Target, a DUF397 domain-containing protein from Nocardia: MATTAKYRPHARGWFTSSRSNNGNQCVEVRFDGDAVLIRDSKYRRNPANRPDEEPIITVTACEWTAFIDTVTGRAAATSVLTVHTAEDGHTSLGHRATTLTYTPEEWQAFLDGAIAGEFDRIILPA

Starting binder, a nanobody (VHH): QVQLQESGGGLVQAGGSLRLSCTTSGFTSNYGISSWFRQAPGEEREFVGAIMWSNGRTDYADSVKGRFTISRDNAKNTFYLQMNSLKTEDTAVYYCARVVIRERRKLAQVWGQGTQVTVSS

The predicted pose of the binder on its target:
Amino acid sequence: MATTAKYRPHARGWFTSSRSNNGNQCVEVRFDGDAVLIRDSKYRRNPANRPDEEPIITVTACEWTAFIDTVTGRAAATSVLTVHTAEDGHTSLGHRATTLTYTPEEWQAFLDGAIAGEFDRIILPA
Amino acid sequence: QVQLQESGGGLVQAGGSLRLSCTTSGFTSNYGISSWFRQAPGEEREFVGAIMWSNGRTDYADSVKGRFTISRDNAKNTFYLQMNSLKTEDTAVYYCARVVIRERRKLAQVWGQGTQVTVSS
Repeated sequence: MATTAKYRPHARGWFTSSRSNNGNQCVEVRFDGDAVLIRDSKYRRNPANRPDEEPIITVTACEWTAFIDTVTGRAAATSVLTVHTAEDGHTSLGHRATTLTYTPEEWQAFLDGAIAGEFDRIILPA
Repeated sequence: QVQLQESGGGLVQAGGSLRLSCTTSGFTSNYGISSWFRQAPGEEREFVGAIMWSNGRTDYADSVKGRFTISRDNAKNTFYLQMNSLKTEDTAVYYCARVVIRERRKLAQVWGQGTQVTVSS
């Protein structure tokens, strides 16, 4: 596979697909140097949840690029992230011992943003 | 088991048009992303474009933007590649693919067998 990695600088905070209509039920992503972090916005909406126990998937920039290319159908790459979509559309995203579960609406909004390039890591001139 | 079958390939003169079809069997296509790839002899398989089944949103490789259009018909479980203004460099075997995410270990793609497109000058 000959896909060239792309990086886009983002603010140091978390971002989500522009296609999410809810803002608080979404796949959240953060670019942090060579790492990409993924979390579930629903975790923080429950005040009983402890912030220091929040499940976060972390992958390398290269692993992220392979994942995005694969889920958007751009490449025949394999990914270290596991994805399982149930018949009702709920999707589990897994890496190592961490699993994040998304509603069909959250996952569809993520895919829609991904195919539009919103989660690509594009290297921009300084 | 998901299976894909391409059709519509053939010989066409440069400047001409051709429409490829890819029919999915083995499930209903209300969800997911399908794509077209092509491979010329001695080359790596190249992304052509993709479509999201739920809303029809498309993405294209720069080399085909403005000339190729992907569409789908959810009722027929079929998506299409309309190729206009064909050039000799578009000569390749064209493959359809679908991201199928039913296994917990890895993302998977299902591929068709391919259909030959030959563009003559």

The site includes two helical stretches of the target, one bearing F67, T70, V71 and T72, and the other Q108, L111, D112 and I115. It also takes in the loop from G73 to A76 and a strand around V83. In the starting nanobody, CDR2 faces the second stretch, CDR3 reaches the first stretch and the strand, and framework residues F37, F47 and W111 lie against the loop.

Residues are numbered sequentially along each chain rather than by an antibody scheme, and all mutations are in the binder. The structures are computed, so every effect on binding is a prediction and not a measurement.

## Round 1: position 57

Introducing R to L at position 57 is predicted to lower binding relative to the starting design. In CDR2, R57 forms a salt bridge with target D112 and lies against target I115, although it also sits near the like charge of target R19. The leucine variant cannot be placed reliably on the target. Losing the salt bridge plausibly costs more than relieving the repulsion returns, and the starting design remains the current lead.

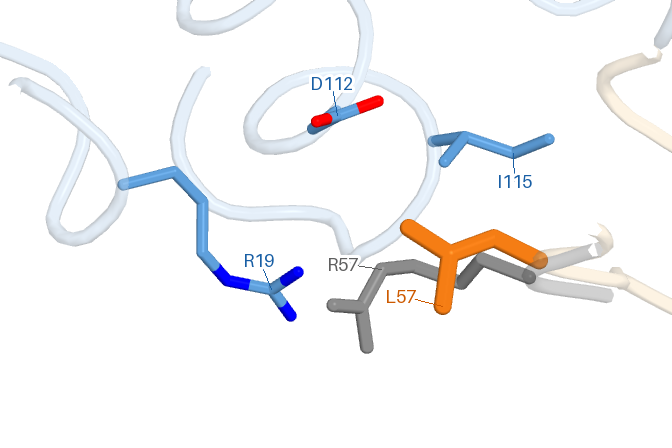
R to L at position 57 beside target R19, D112 and I115, with the old side chain in gray, the new one in orange and target residues in blue. Throughout, dashed lines are the polar contacts of just the one model drawn; the description keeps to bonds found in a majority of the models.

## Round 2: position 109

With Q to F at position 109, predicted engagement with the target intensifies greatly. The original CDR3 glutamine makes a hydrogen bond to the backbone of target A75. Phenylalanine gives up that bond and rests against target T70, G73, A75 and A76. These small residues leave room for a flat ring to approach, and covering them appears to be worth more than the polar contact. This variant becomes the current lead, and F109 is carried forward.

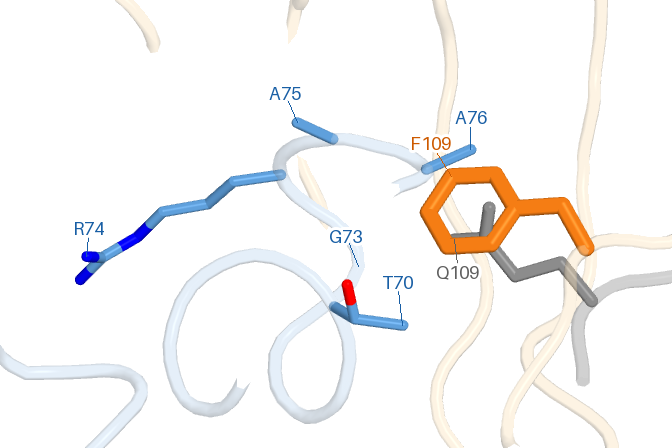
Q to F at position 109, with target T70, G73, R74, A75 and A76.

## Round 3: positions 33 and 59

Engineered into the current lead, I to T at position 33 and D to N at position 59 loosen predicted binding. In CDR1, T33 keeps the isoleucine's contact with target T72 and adds a hydrogen bond to the backbone of target V71. In CDR2, N59 still touches target I115 but lacks the aspartate's salt bridge to target R74. Binder Y31 also loses contact with target D88. The new hydrogen bond may be poor compensation for the lost charge pair, but the two mutations are not tested separately. Neither is kept.

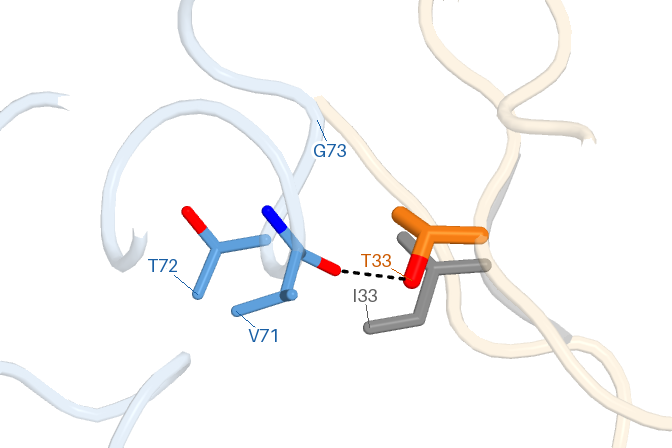
I to T at position 33, with target V71, T72 and G73.

## Round 4: positions 33 and 105

If the binder takes on I to F at position 33 and R to S at position 105, its engagement is expected to be severely impaired. In the current lead, I33 touches target T72, while R105 in CDR3 lies along target T82 and H84 and shares a backbone hydrogen bond with target V83. The variant yields no dependable model of the complex. A rigid ring may be too bulky at position 33, though an effect of the serine cannot be excluded. The lead stands.

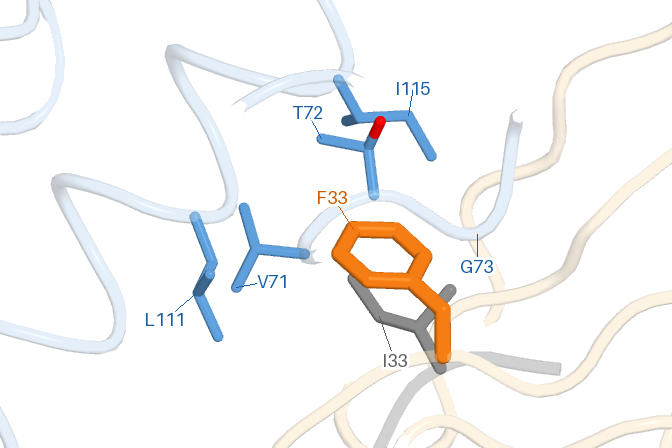
I to F at position 33, with target V71, T72, G73, L111 and I115.

## Round 5: positions 99 and 101

Introducing V to A at position 99 and I to P at position 101 is predicted to lower binding sharply. Both sit in CDR3, where V99 only grazes target T70, V71 and G73, and I101 rests on target V83 and H84. How the variant would dock is uncertain. Alanine removes nonpolar bulk and proline restricts the backbone, so either could disturb the shape of the loop. The pair is dropped.

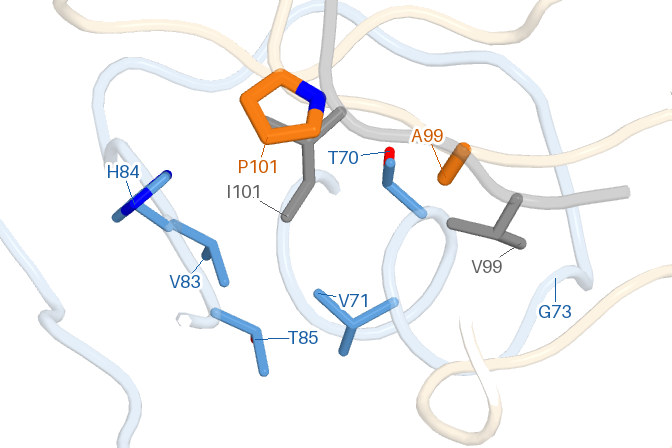
V to A at position 99 and I to P at position 101, with target T70, V71, G73, V83, H84 and T85.

## Round 6: positions 52 and 105

With M to N at position 52 and R to G at position 105, modeled engagement remains about steady. In CDR2, M52 packs against target L111 and D112, whereas N52 makes a hydrogen bond to target D112. G105 loses the arginine's contacts with target T82 and H84 but retains the backbone bond to target V83, which requires no side chain. Binder Y31 also leaves target D88. The gains and losses may roughly balance, and the current lead is unchanged.

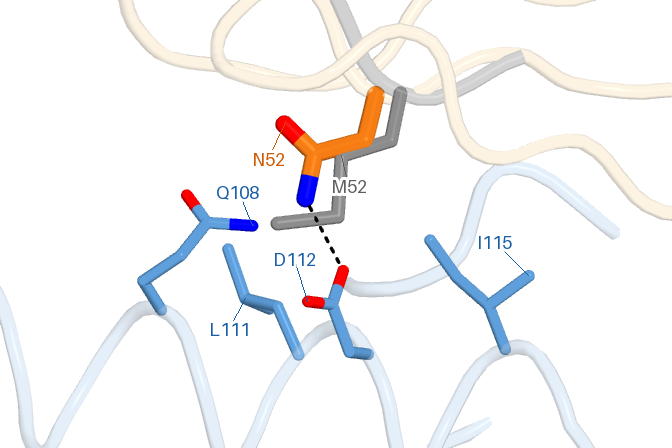
M to N at position 52, with target Q108, L111, D112 and I115.

## Round 7: positions 33 and 107

Built into the current lead, I to L at position 33 and L to Y at position 107 loosen predicted binding. L107 in CDR3 occupies a largely nonpolar patch formed by target F67, T70, V71 and V83. The variant docks differently: Y107 meets target T65 and I123 and makes a hydrogen bond to target D69, while position 33 moves from target T72 to I122. The larger, more polar tyrosine may not fit the original patch, although L33 could contribute to the shift. Neither mutation is retained.

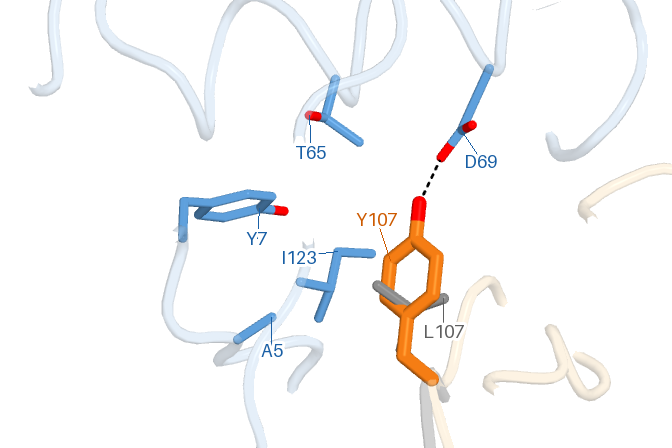
L to Y at position 107, with the old binder laid onto the new pose and target A5, Y7, T65, D69 and I123 drawn.

## Round 8: positions 54 and 99

If the binder takes on S to D at position 54 and V to T at position 99, its engagement is expected to be greatly impaired. In the current lead, S54 of CDR2 makes a hydrogen bond to target Q108. No trustworthy placement emerges for the variant. Aspartate brings negative charge toward the helix bearing target D112, and threonine puts a hydroxyl where valine has a methyl group. Either could be responsible, and both are discarded.

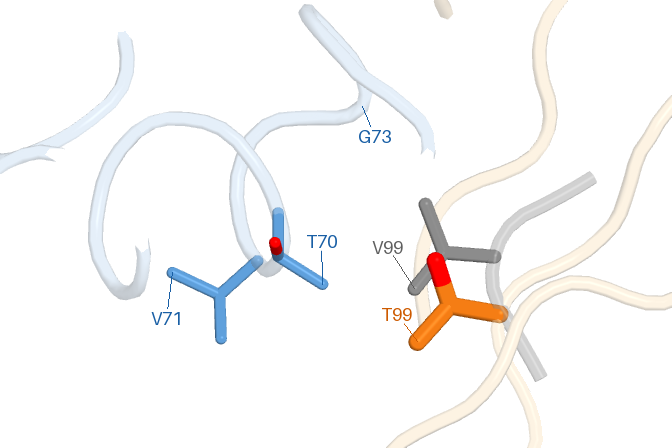
V to T at position 99, with target T70, V71 and G73.

## Round 9: positions 57 and 99

Introducing R to Q at position 57 and V to T at position 99 is predicted to lower binding steeply. The modeled complex is too uncertain to assign new contacts. Neutral glutamine cannot reproduce the salt bridge to target D112, which is consistent with round 1. T99 now appears in two large predicted losses, but each time with a partner that could explain the result. The lead stays as it is.

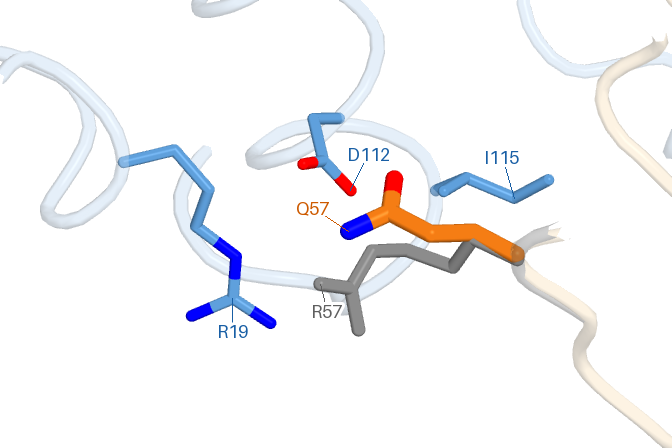
R to Q at position 57, with the variant laid onto the earlier design's pose beside target R19, D112 and I115.

## Round 10: positions 55 and 99

With N to I at position 55 and V to D at position 99, computed engagement fades drastically. N55 in CDR2 makes a hydrogen bond to target D112 that an isoleucine side chain cannot supply. Aspartate at position 99 would place a charge near target T70, V71 and G73, none of which offers a countercharge. Both explanations are tentative because the variant has no well-defined binding mode. It is not carried forward.

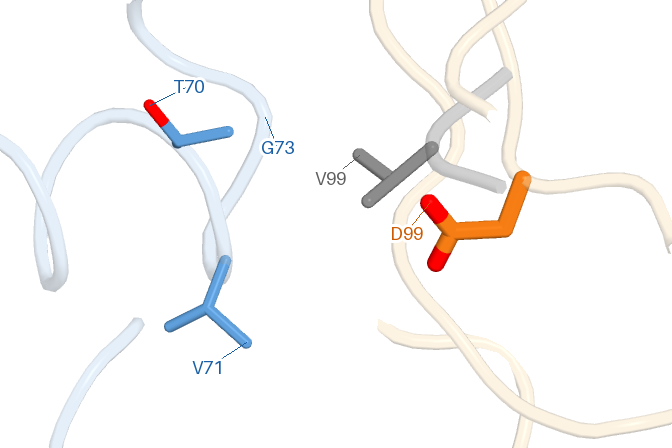
V to D at position 99, with the variant laid onto the earlier design's pose beside target T70, V71 and G73.

## Round 11: positions 59 and 99

Engineered into the current lead, D to G at position 59 and V to L at position 99 loosen predicted binding. G59 forfeits the salt bridge to target R74 and only brushes target I115. L99 now presses on target V71, but binder L107 loses contact with target F67 and V71. Elsewhere, binder R57 gains contact with target R19, and binder Y31 parts from target D88. The larger residue at position 99 may displace L107, adding to the cost of the missing salt bridge. The lead is retained.

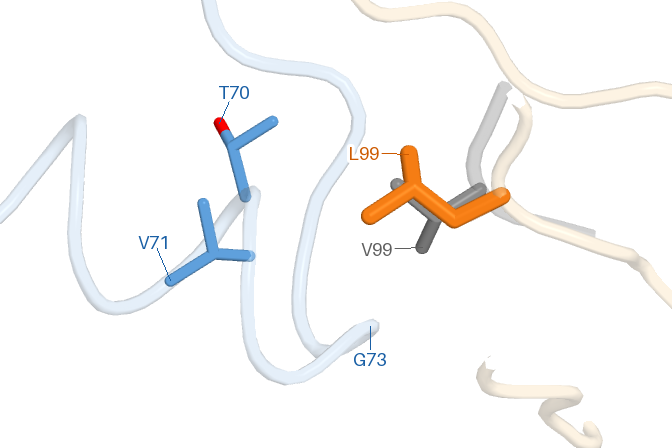
V to L at position 99, with target T70, V71 and G73.

## Round 12: position 54

If the binder takes on S to G at position 54, its engagement is expected to be strongly impaired. The serine's hydrogen bond to target Q108 disappears, and glycine makes no lasting contact in its place. Because this mutation stands alone, the effect belongs to position 54. Added flexibility in CDR2 may compound the loss of the bond. S54 is kept.

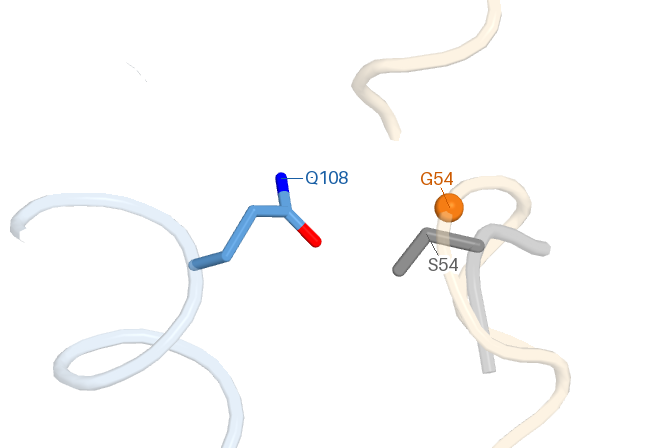
S to G at position 54, with target Q108.

## Round 13: positions 31 and 105

Introducing Y to N at position 31 and R to G at position 105 is predicted to raise binding. Y31 in CDR1 touches target D88, G89 and Q108, whereas N31 has no persistent partner. G105 again sheds the contacts with target T82 and H84 while preserving the backbone bond to target V83. Contacts are only lost, so they do not explain the gain, and neither mutation is tested alone. The variant becomes the current lead, carrying N31, G105 and F109.

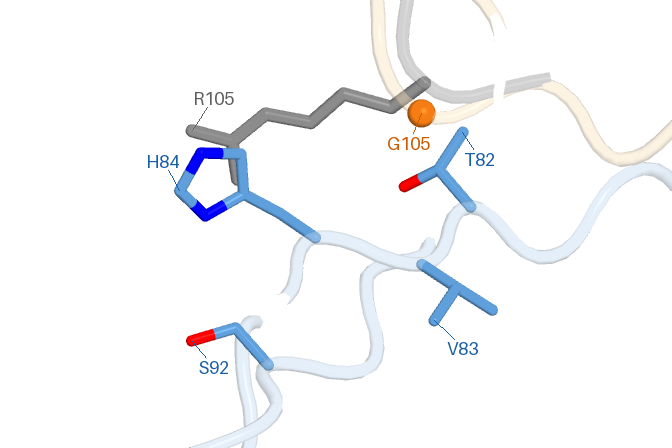
R to G at position 105, with target T82, V83, H84 and S92.

## Round 14: position 33

With I to M at position 33, predicted engagement remains about level with the new lead. Methionine keeps the contact with target T72 and also reaches target I115. Binder M52 gains contact with that same isoleucine while binder R57 loses it, suggesting that packing is redistributed with little net benefit. A flexible nonpolar chain seems to be tolerated here, but the lead keeps I33.

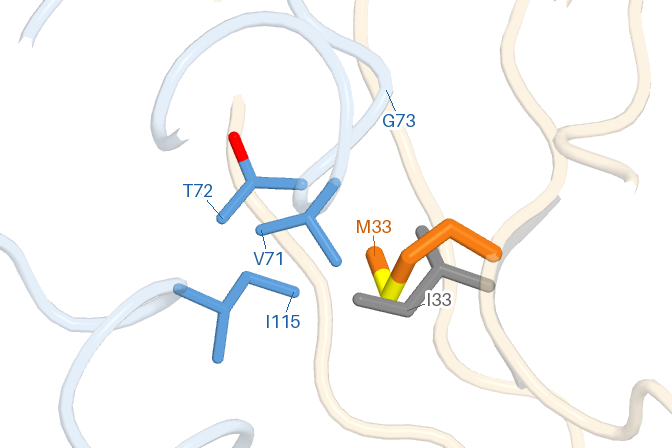
I to M at position 33, with target V71, T72, G73 and I115.

## Round 15: positions 54 and 57

Placed in the current lead, S to Y at position 54 and R to T at position 57 loosen modeled binding. Y54 leans on target Q108 without the serine's hydrogen bond. T57 still touches target I115 but loses the arginine's packing and salt bridge with target D112, and binder D59 slips away from target I115. Packing alone appears to be a poor substitute for these polar interactions, though the share of each mutation is unresolved. Neither is adopted.

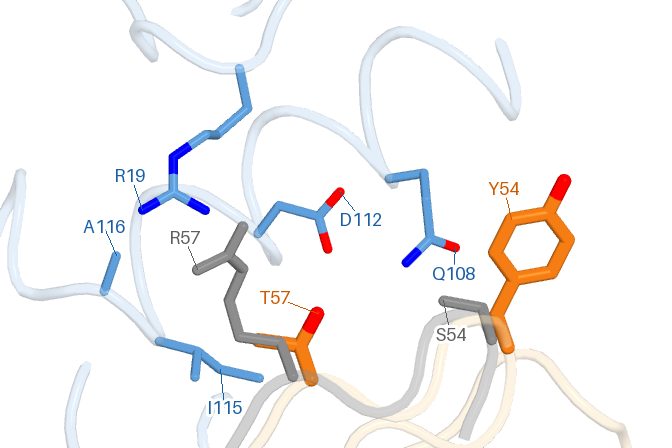
S to Y at position 54 and R to T at position 57, with target R19, Q108, D112, I115 and A116.

## Round 16: position 101

If the binder takes on I to V at position 101, its engagement is expected to be preserved. Both branched, nonpolar side chains rest on target V83, so the extra carbon of isoleucine seems to add little. The current lead retains I101.

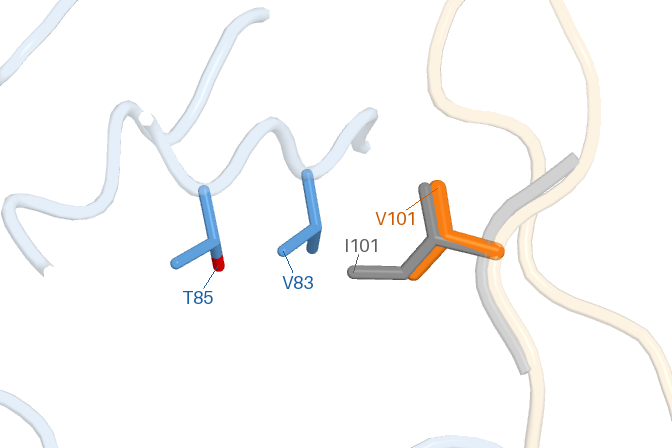
I to V at position 101, with target V83 and T85.

## The overall lead and the target's preferences

The best design of the series comes from round 13: QVQLQESGGGLVQAGGSLRLSCTTSGFTSNNGISSWFRQAPGEEREFVGAIMWSNGRTDYADSVKGRFTISRDNAKNTFYLQMNSLKTEDTAVYYCARVVIRERGKLAFVWGQGTQVTVSS

It differs from the start by Y to N at position 31, R to G at position 105 and Q to F at position 109. Its predicted binding is far better than that of the start, and its interface is modeled with confidence.

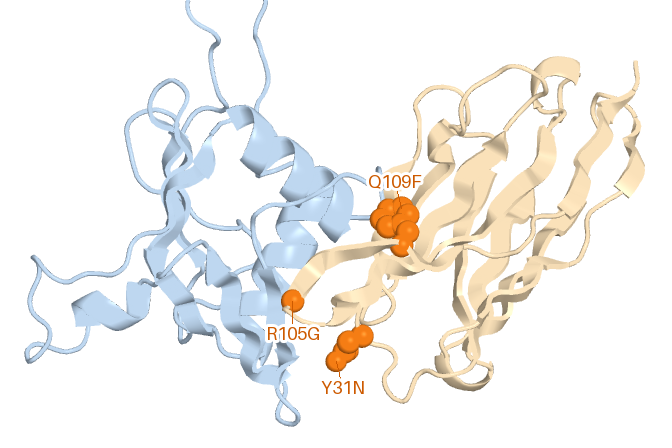
The whole final complex, with the target in pale blue, the binder in pale orange and the side chains that differ from the start as orange spheres.

The predictions favor nonpolar coverage from CDR3. An aromatic ring at position 109, lying over target T70, G73, A75 and A76, gives the clearest gain. L107 suits the patch around target F67 and V71, and either isoleucine or valine serves at position 101. Position 105 can hold target V83 through its backbone alone, and glycine there is favored in combination with N31.

From CDR2, the predictions favor specific polar partners: serine at position 54 for target Q108 and arginine at position 57 for target D112, each supported by a single mutation. The bonds from binder N55 to target D112 and from binder D59 to target R74 also appear worth keeping, on the weaker evidence of paired mutations. In CDR1, position 33 accepts isoleucine or methionine against target T72. Binder S35, F37 and F47 meet the target loop at G73 and R74 but are never varied.

The predictions argue against removing the CDR2 hydrogen bonds and salt bridges. With less certainty, since these mutations occur only in pairs, they also disfavor phenylalanine at position 33, proline at position 101, tyrosine at position 107, and a smaller, larger or polar replacement for V99.